Student: What are the starting sequences, and how does the binder sit?
The target, a UPAR/Ly6 domain-containing protein from oysters (Ostreidae): MVRDICSIAELAPHPPIHCQVCGDYDSNIPCDLASVYKGSFVACTEGAYCMNDVVHEQGNVKTFKRCVNETVCRNLWMSQTSDQDHCTNYGNVMVSGDYSCHYCCTTDRCNRGLIPDPSTYYIKA
The starting nanobody: QVQLQESGGGLVQAGGSLRLSCAASGSTRSFRTMGWYRQAPGKQREFVAISLGEITLYAGSVKGRFTISRDNAKNTVYLQMNSLEPEDTAVYYCNVLRGNDEYWGQGTQVTVSA

The predicted pose of the binder on its target:
């Protein structure tokens, strides 16, 4: 049984990583606070990466956690977040007005807490 | 099936203005993530502006000159381009994300003459 699985897996993508998942980004339903820091991890079967969305709107911080594919990582992390000082140096740069940071990370269970460790961030090959 | 249709491109002199529109059809739901990219000949497609609900972001090269806006009732995103420069010449593409799905328009040509 295990040997048969190995023959297929040798040509397939890596096994799914596990991500915290809470809220619903597209419906603007944020995670509750407990889920941000202490939520369970689930297999990321519809993508290969974990994403933490940290949204600052009208003085409120909303967090979303989701399983994403490479397209979302390239759009929201690479194009929108990775070159913004207030995101890459989160909490240490003053920002007037609303903003959002979208962190895409690549290793198993990488998205615990608010901001993933920079060593886990997606890097475009 | 979601389809995106850009309009509003054309030829304009440097210092001029254009307003691009992108209408999404084939879905009754509004999109939270709508944006604009552009591609000049021989260059990679690059980010221009994005609307993330009420939050907007701009590439540094267009900040202060371009304004993204949306009309959720029409499922339409706009790009107001002011103080255009020859370096802004490109095909401009509308982009929409929902979940892990990405949709692109066919593009509209913007040409800025000196």
């Amino acid at each position: 049984m295990v040997r048969d699985i190995c023959s297929i897996a040798e040509l397939a993508p890596h096994p799914p990583i596990h991500c915290q998942v809470c809220g619903d980004y597209d419906s603007n339903i944020p995670c509750d606070l407990a889920s941000v820091y202490k939520g369970s991890f689930v297999a990321c079967t519809e993508g290969a990466y974990c994403m933490n969305d940290v949204v600052h709107e009208q003085g409120n911080v909303k967090t979303f956690k989701r399983c994403v594919n490479e397209t979302v990582c390239r759009n929201l992390w690479m194009s929108q977040t990775s070159d913004q000082d207030h995101c890459t140096n989160y909490g240490n740069v003053m920002v007037s007005g609303d903003y959002s940071c979208h962190y895409c990370c690549t290793t198993d269970r990488c998205n615990r807490g608010l901001i993933p460790d920079p060593s886990t961030y997606y890097i475009k090959a | 099936q979601v389809q995106l249709q850009e309009s509003g491109g054309g030829l304009v002199q440097a210092g001029g203005s254009l307003r691009l529109s992108c209408a999404a059809s084939g879905s009754t739901r509004s999109f939270r993530t709508m944006g604009w990219y552009r591609q000049a000949p021989g260059k990679q497609r690059e980010f221009v502006a994005i609307s993330l609900g009420e939050i907007t972001l701009y590439a540094g090269s267009v900040k202060g000159r371009f304004t993204i806006s949306r009309d959720n009732a029409k499922n339409t995103v706009y790009l107001q381009m002011n103080s255009l420069e020859p370096e802004d010449t490109a095909v401009y593409y509308c982009n929409v994300l929902r979940g892990n799905d990405e949709y692109w328009g066919q593009g509209t040509q913007v040409t800025v003459s000196a």

Tutor: Every structure and outcome here is a prediction, and none is measured. Numbering runs sequentially along each chain, not by an antibody scheme.

The binder's CDR1 reaches target Y25 and N28 through R32. CDR2 lies against target Q80, H102, E57 and the stretch from D98 to S100, while CDR3 meets target D26, V68, N69 and a helical patch of T71, N75 and L76. Framework residues join in: Y37 hydrogen-bonds to target N75, and F47 rests on target Q80.

Student: Taking this as the working design, is G99R in CDR3 an upgrade?

Tutor: No, a large predicted downgrade. The glycine's backbone hydrogen-bonds to target D26, and with arginine no reliable binding arrangement emerges. A positive charge near aspartate looks attractive, but the loop may need glycine's small size or flexibility. G99 stays.

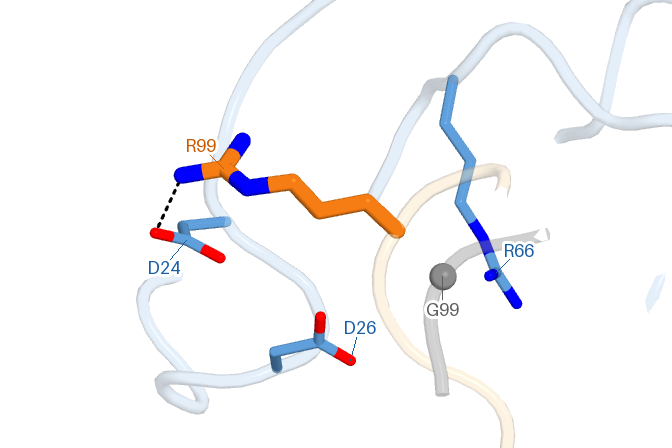
G99R beside target D24, D26 and R66, with the old side chain gray, the new one orange and target residues blue. In every panel, a dashed line is a polar contact in that particular model; the discussion ignores those that don't recur across predictions.

Student: I'm deciding whether to order L97N, also in CDR3. Does it bind better or worse?

Tutor: Far worse, by prediction. Leucine lies against target N75 and L76, whereas the asparagine mutant has no convincing placement. A polar amide is probably a poor substitute for that hydrophobic surface.

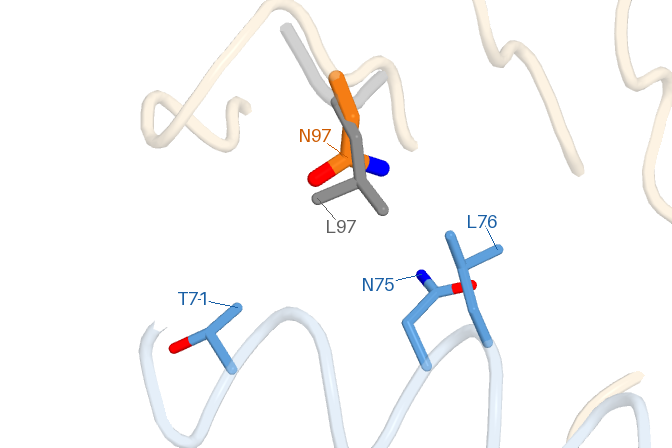
L97N laid onto the earlier design's pose, with target T71, N75 and L76.

Student: How does E54S in CDR2 stack up against the working design?

Tutor: Ahead of it in predicted binding. The glutamate only grazes target E57, while serine hydrogen-bonds to it. Replacing a negative charge near an acidic residue with a small donor plausibly turns repulsion into attraction. E54S joins the working design.

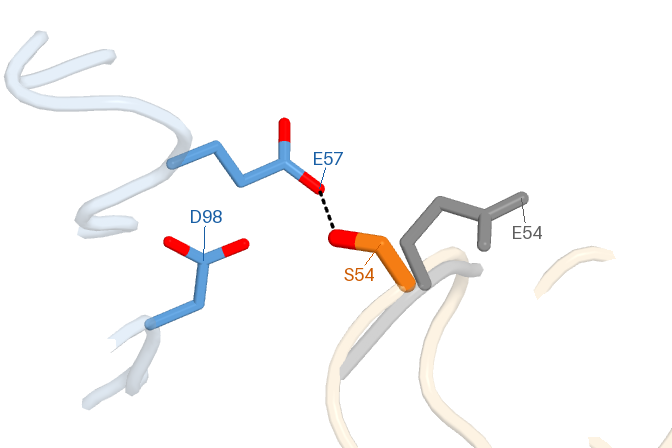
E54S with target E57 and D98.

Student: Is I55H, next door, an upgrade?

Tutor: No, more of a predicted sidegrade. Histidine keeps isoleucine's contacts with target D98, Y99 and S100, and adds hydrogen bonds to that serine's backbone and side chain. Binder S54 also settles against target E57. The cost of taking polar groups out of water may cancel the gains, and I55 stays.

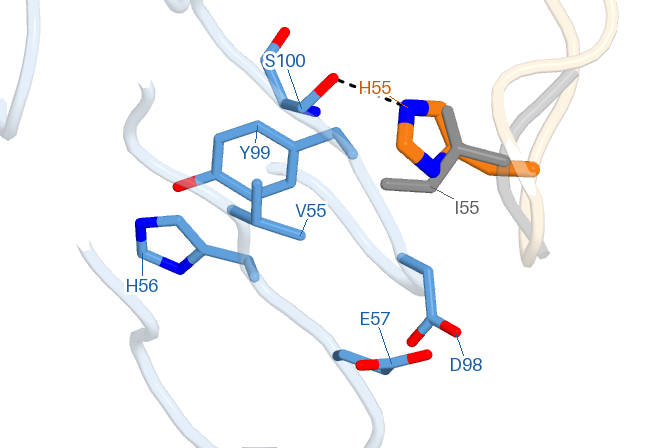
I55H with target E57, D98, Y99 and S100.

Student: Would R32N in CDR1 bind better or worse?

Tutor: Much worse; predicted binding drops sharply. Arginine lies along target Y25 and N28, hydrogen-bonding to the former's backbone and to the latter. The mutant cannot be placed with confidence, perhaps because asparagine falls short and nothing compensates.

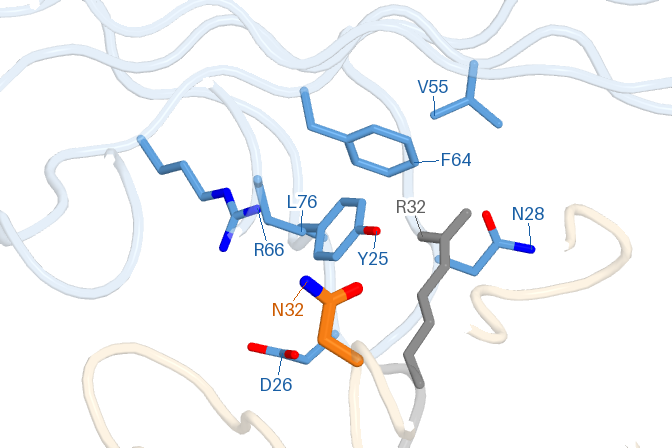
R32N laid onto the earlier design's pose, with target Y25, D26 and N28.

Student: How does R32M compare with the working design?

Tutor: Far behind it in the prediction. Methionine is long and flexible but lacks arginine's hydrogen-bond donors for target Y25 and N28, and again the binding arrangement is uncertain. Length alone seems insufficient, so R32 remains.

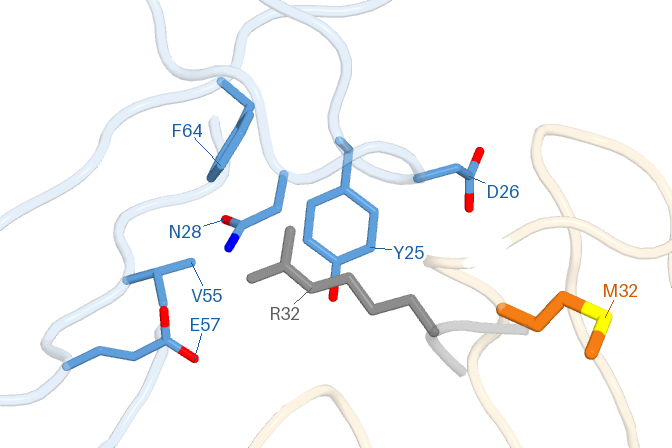
R32M laid onto the earlier design's pose, with target Y25, D26 and N28.

Student: Is L57N in CDR2 an upgrade?

Tutor: Yes, a large predicted upgrade. Leucine simply rests against target Q80, whereas asparagine hydrogen-bonds to it. Amides can both donate and accept hydrogen bonds, so a similarly sized polar residue probably suits this glutamine better. The working design now carries E54S and L57N.

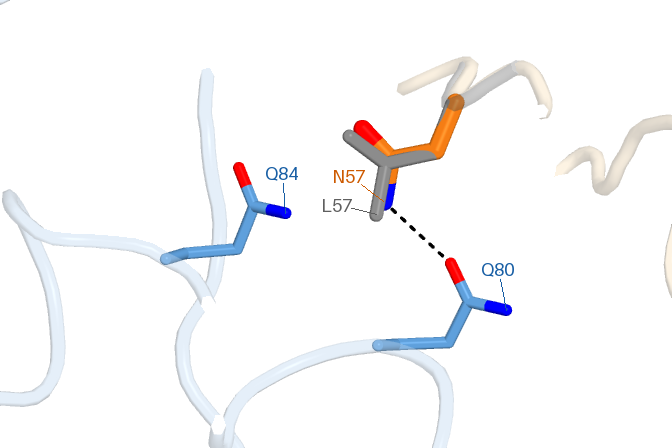
L57N with target Q80 and Q84.

Student: If I order T33L in CDR1, should I expect better or worse binding?

Tutor: Expect far worse. Threonine only brushes target Y25 and L76, and leucine presses against both. Binder S54 gains a backbone hydrogen bond to target E57, but binder N57 loses its bond to target Q80. The added bulk may shift the binder, trading a valuable distant contact for local packing.

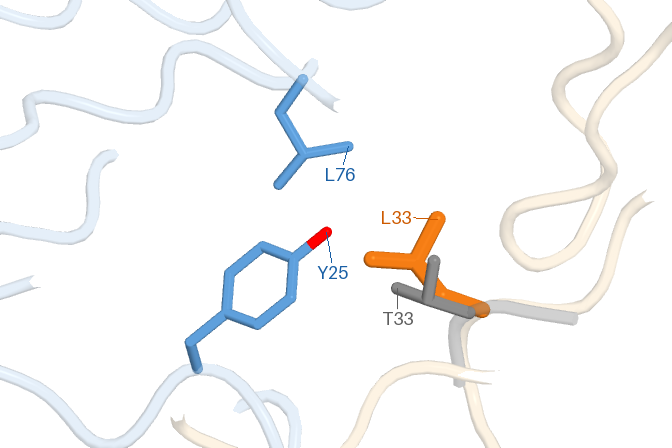
T33L with target Y25 and L76.

Student: How does N100T in CDR3 stack up?

Tutor: Behind the working design, as modelled. Asparagine hydrogen-bonds to the backbone of target C67 and N69 and nestles against V68 and N69. Threonine keeps the V68 contact and the bond from its own backbone to N69, but loses the rest. It probably cannot reach the backbone groups that the amide does.

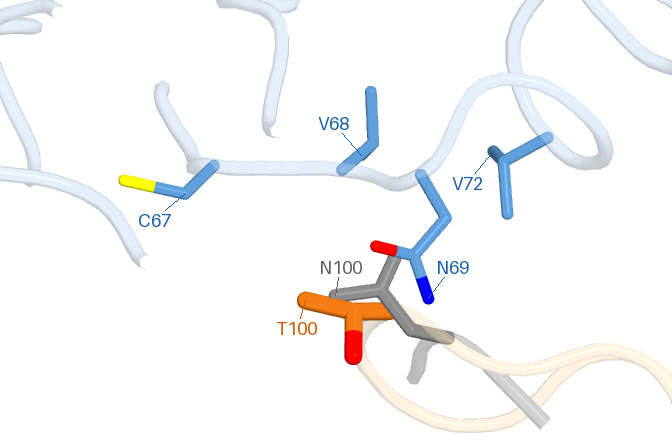
N100T with target C67, V68 and N69.

Student: Is R29N in CDR1 an upgrade?

Tutor: No, the prediction makes it a sidegrade. Arginine hydrogen-bonds to target S27, while asparagine has no lasting contact with the target. That bond apparently contributes little, and R29 stays.

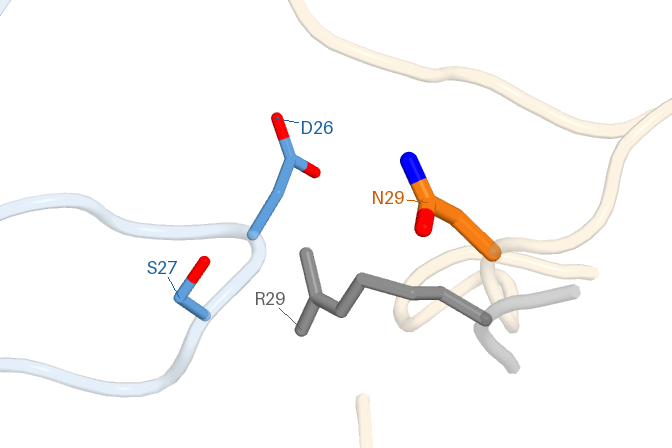
R29N with target D26 and S27.

Student: Does T33M in CDR1 bind better or worse?

Tutor: Worse; predicted binding drops. Where threonine skims target Y25 and L76, methionine leans on L76, and binder N100 loses its hydrogen bond to the backbone of target C67. As with leucine, a larger residue here seems to disturb contacts elsewhere, so T33 stays.

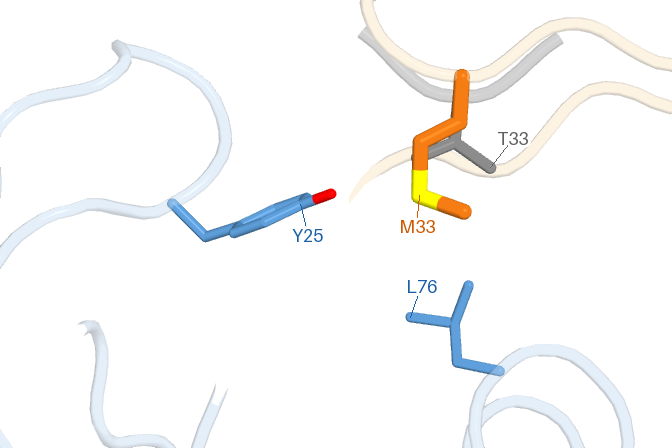
T33M with target Y25 and L76.

Student: Where does N100Q in CDR3 stand against the working design?

Tutor: Behind it in predicted binding. Glutamine preserves the packing against target V68 and N69 and the hydrogen bonds with N69, but misses the backbone of C67. Threonine misses it too, suggesting that the site needs an amide at asparagine's length.

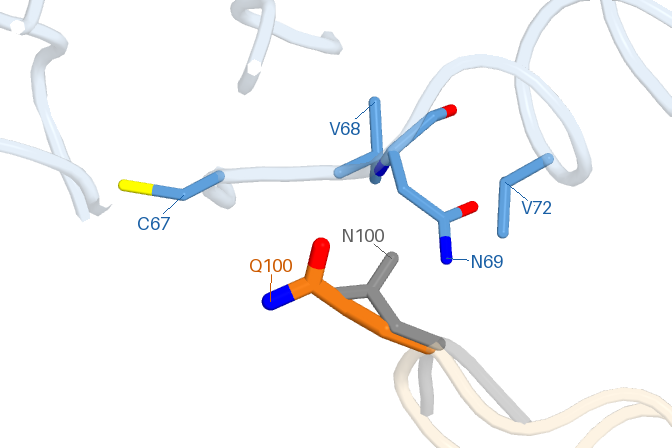
N100Q with target C67, V68 and N69.

Student: Is I50G in CDR2 an upgrade?

Tutor: Yes, a predicted upgrade. Isoleucine sits against target Q80, which glycine hardly reaches. However, binder F47 now meets target S79, and binder L52 gains packing against target Q80 and H102. Removing the side chain probably lets its neighbours settle closer. I50G joins E54S and L57N in the working design.

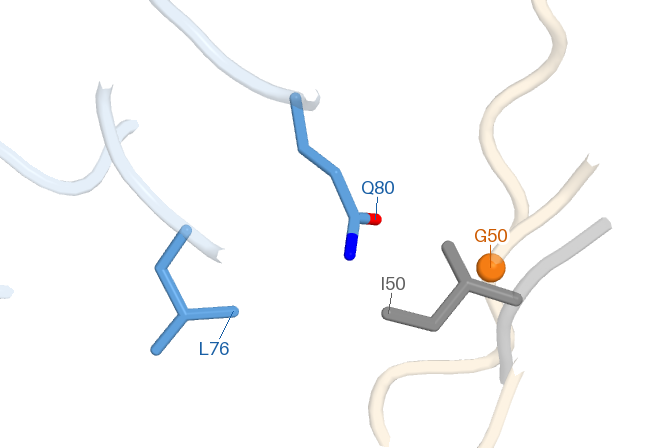
I50G with target L76 and Q80.

Student: I'm considering R29Q in CDR1. Better or worse binding?

Tutor: Neither; it's predicted to be about the same. Arginine now only grazes target S27, and glutamine makes no persistent contact. Together with R29N, this suggests a peripheral position. R29 stays.

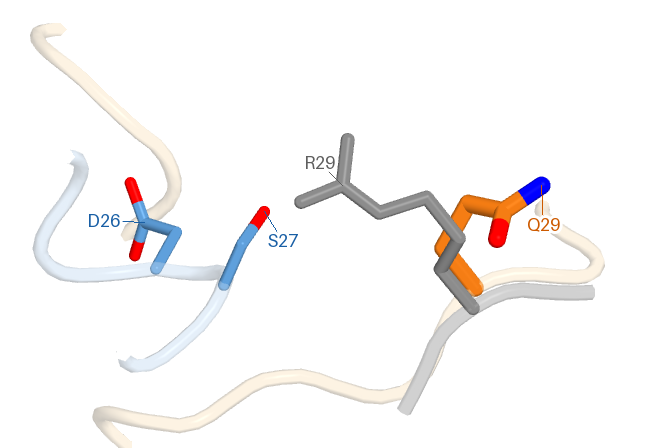
R29Q with target D26 and S27.

Student: How does L97I in CDR3 stack up?

Tutor: Roughly level in the prediction. Leucine now lies against target V72 and N75. Isoleucine keeps only N75, and binder N95 loses its hydrogen bond to that residue. Given the L97N result, hydrophobic character seems to matter more than exact shape. L97 stays.

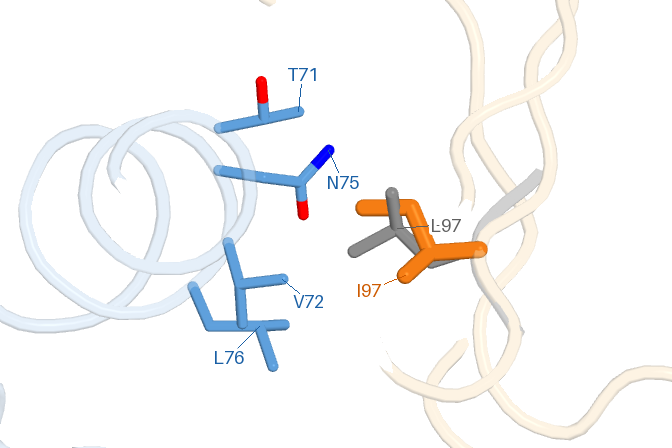
L97I with target V72, N75 and L76.

Student: Is R32G in CDR1 an upgrade?

Tutor: No, a predicted downgrade. Glycine gives up arginine's packing and hydrogen bonds at target Y25 and N28, and binder L52 comes away from target L76 and Q80. Binder S54 gains a backbone hydrogen bond to target E57 and binder L97 picks up target L76, but these apparently fail to cover the loss.

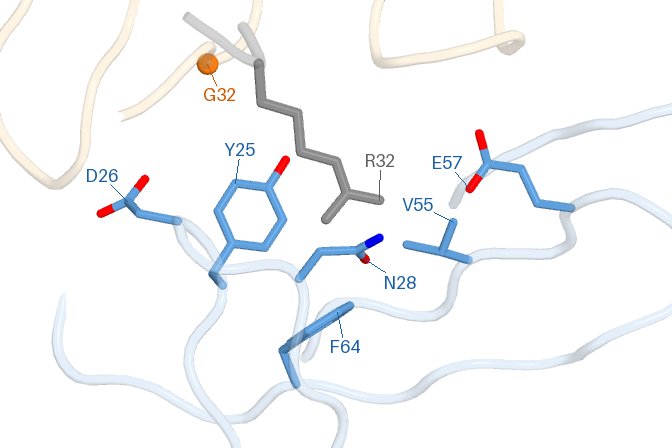
R32G with target Y25, D26 and N28.

Student: Would R32Y bind better or worse than the working design?

Tutor: Neither; predicted binding is about the same. Tyrosine holds none of arginine's contacts, and binder L52 loses target L76, Q80 and H102. Yet binder F31 now lies against target Y25, N28 and F64, so its ring may stand in for arginine. Covering this patch seems to matter more than which residue does it, though the contacts don't explain why tyrosine brings F31 in. R32 stays.

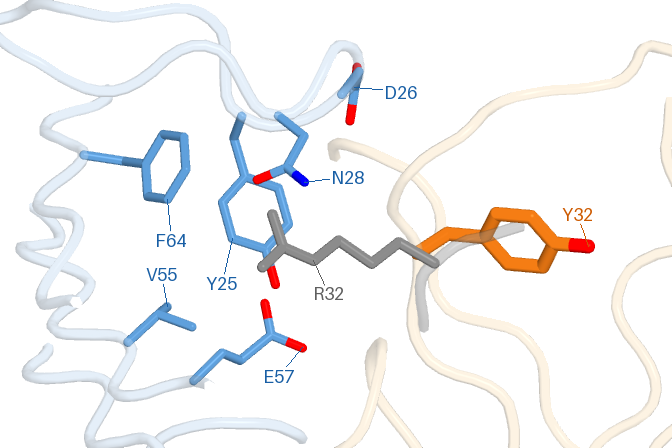
R32Y with target Y25, N28 and F64.

Student: How does N57S in CDR2 compare with the working design?

Tutor: It's predicted to fall behind. Serine still hydrogen-bonds to target Q80 but lacks asparagine's packing against it. Binder L52 loses target L76 and Q80, and binder R32 no longer lies against target Y25. There are new hydrogen bonds, from binder T33 to target Y25 and binder E102 to target N75, and binder L97 meets target L76. These apparently don't compensate, which suggests that position 57 needs some bulk as well as polarity.

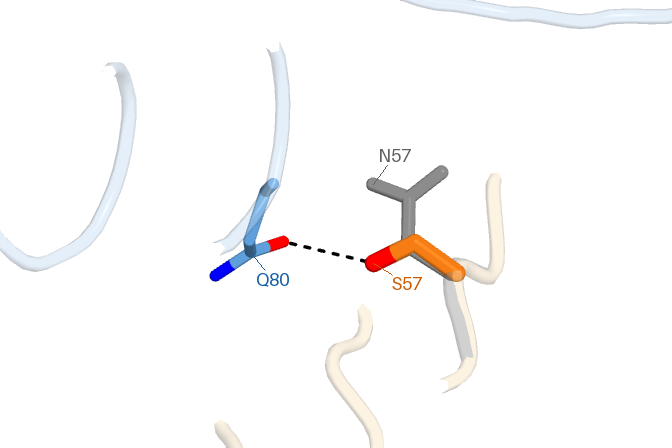
N57S with target Q80.

Student: Which design comes out best overall?

Tutor: The one with I50G, E54S and L57N, all in CDR2. It is predicted to bind far better than the starting nanobody, and its interface is modelled with confidence.
Its sequence: QVQLQESGGGLVQAGGSLRLSCAASGSTRSFRTMGWYRQAPGKQREFVAGSLGSITNYAGSVKGRFTISRDNAKNTVYLQMNSLEPEDTAVYYCNVLRGNDEYWGQGTQVTVSA

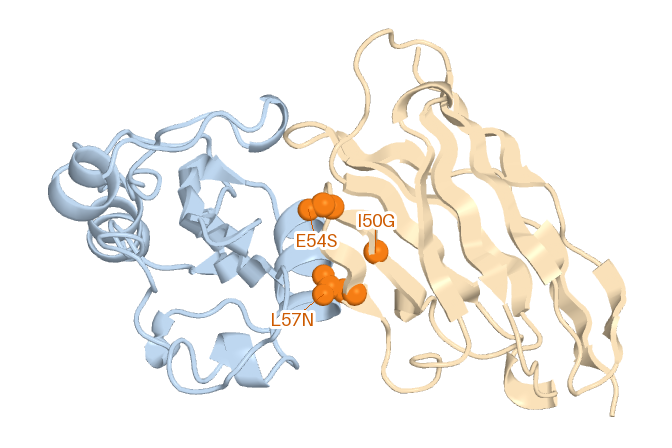
The whole final complex, with the target pale blue, the binder pale orange and the side chains that differ from the start as orange spheres.

Student: So what does this target want from a binder?

Tutor: In CDR2, the predictions favor asparagine at binder position 57, both hydrogen-bonding to and lying against target Q80, and serine over glutamate at 54, facing target E57. Glycine at 50 seems to make room for binder F47 and L52, while isoleucine or histidine serves at 55.

In CDR3, they favor a hydrophobic residue at 97 against the target helix, glycine at 99 beside target D26, and asparagine at 100 to reach the backbone of target C67 and N69. Binder Y37 and N95 hydrogen-bond to target N75 and binder E102 touches target T71, but no mutant tests those positions.

In CDR1, they favor keeping target Y25 and N28 covered, either by arginine at 32 or by F31 when 32 is tyrosine. Position 29 is tolerant, while 33 does best with the small threonine.

The predictions argue against bulk at 33, arginine at 99, a polar amide at 97, and replacements at 32 that leave its patch bare. They also favor judging each mutation across the whole interface, since a new local contact can cost a more useful one elsewhere.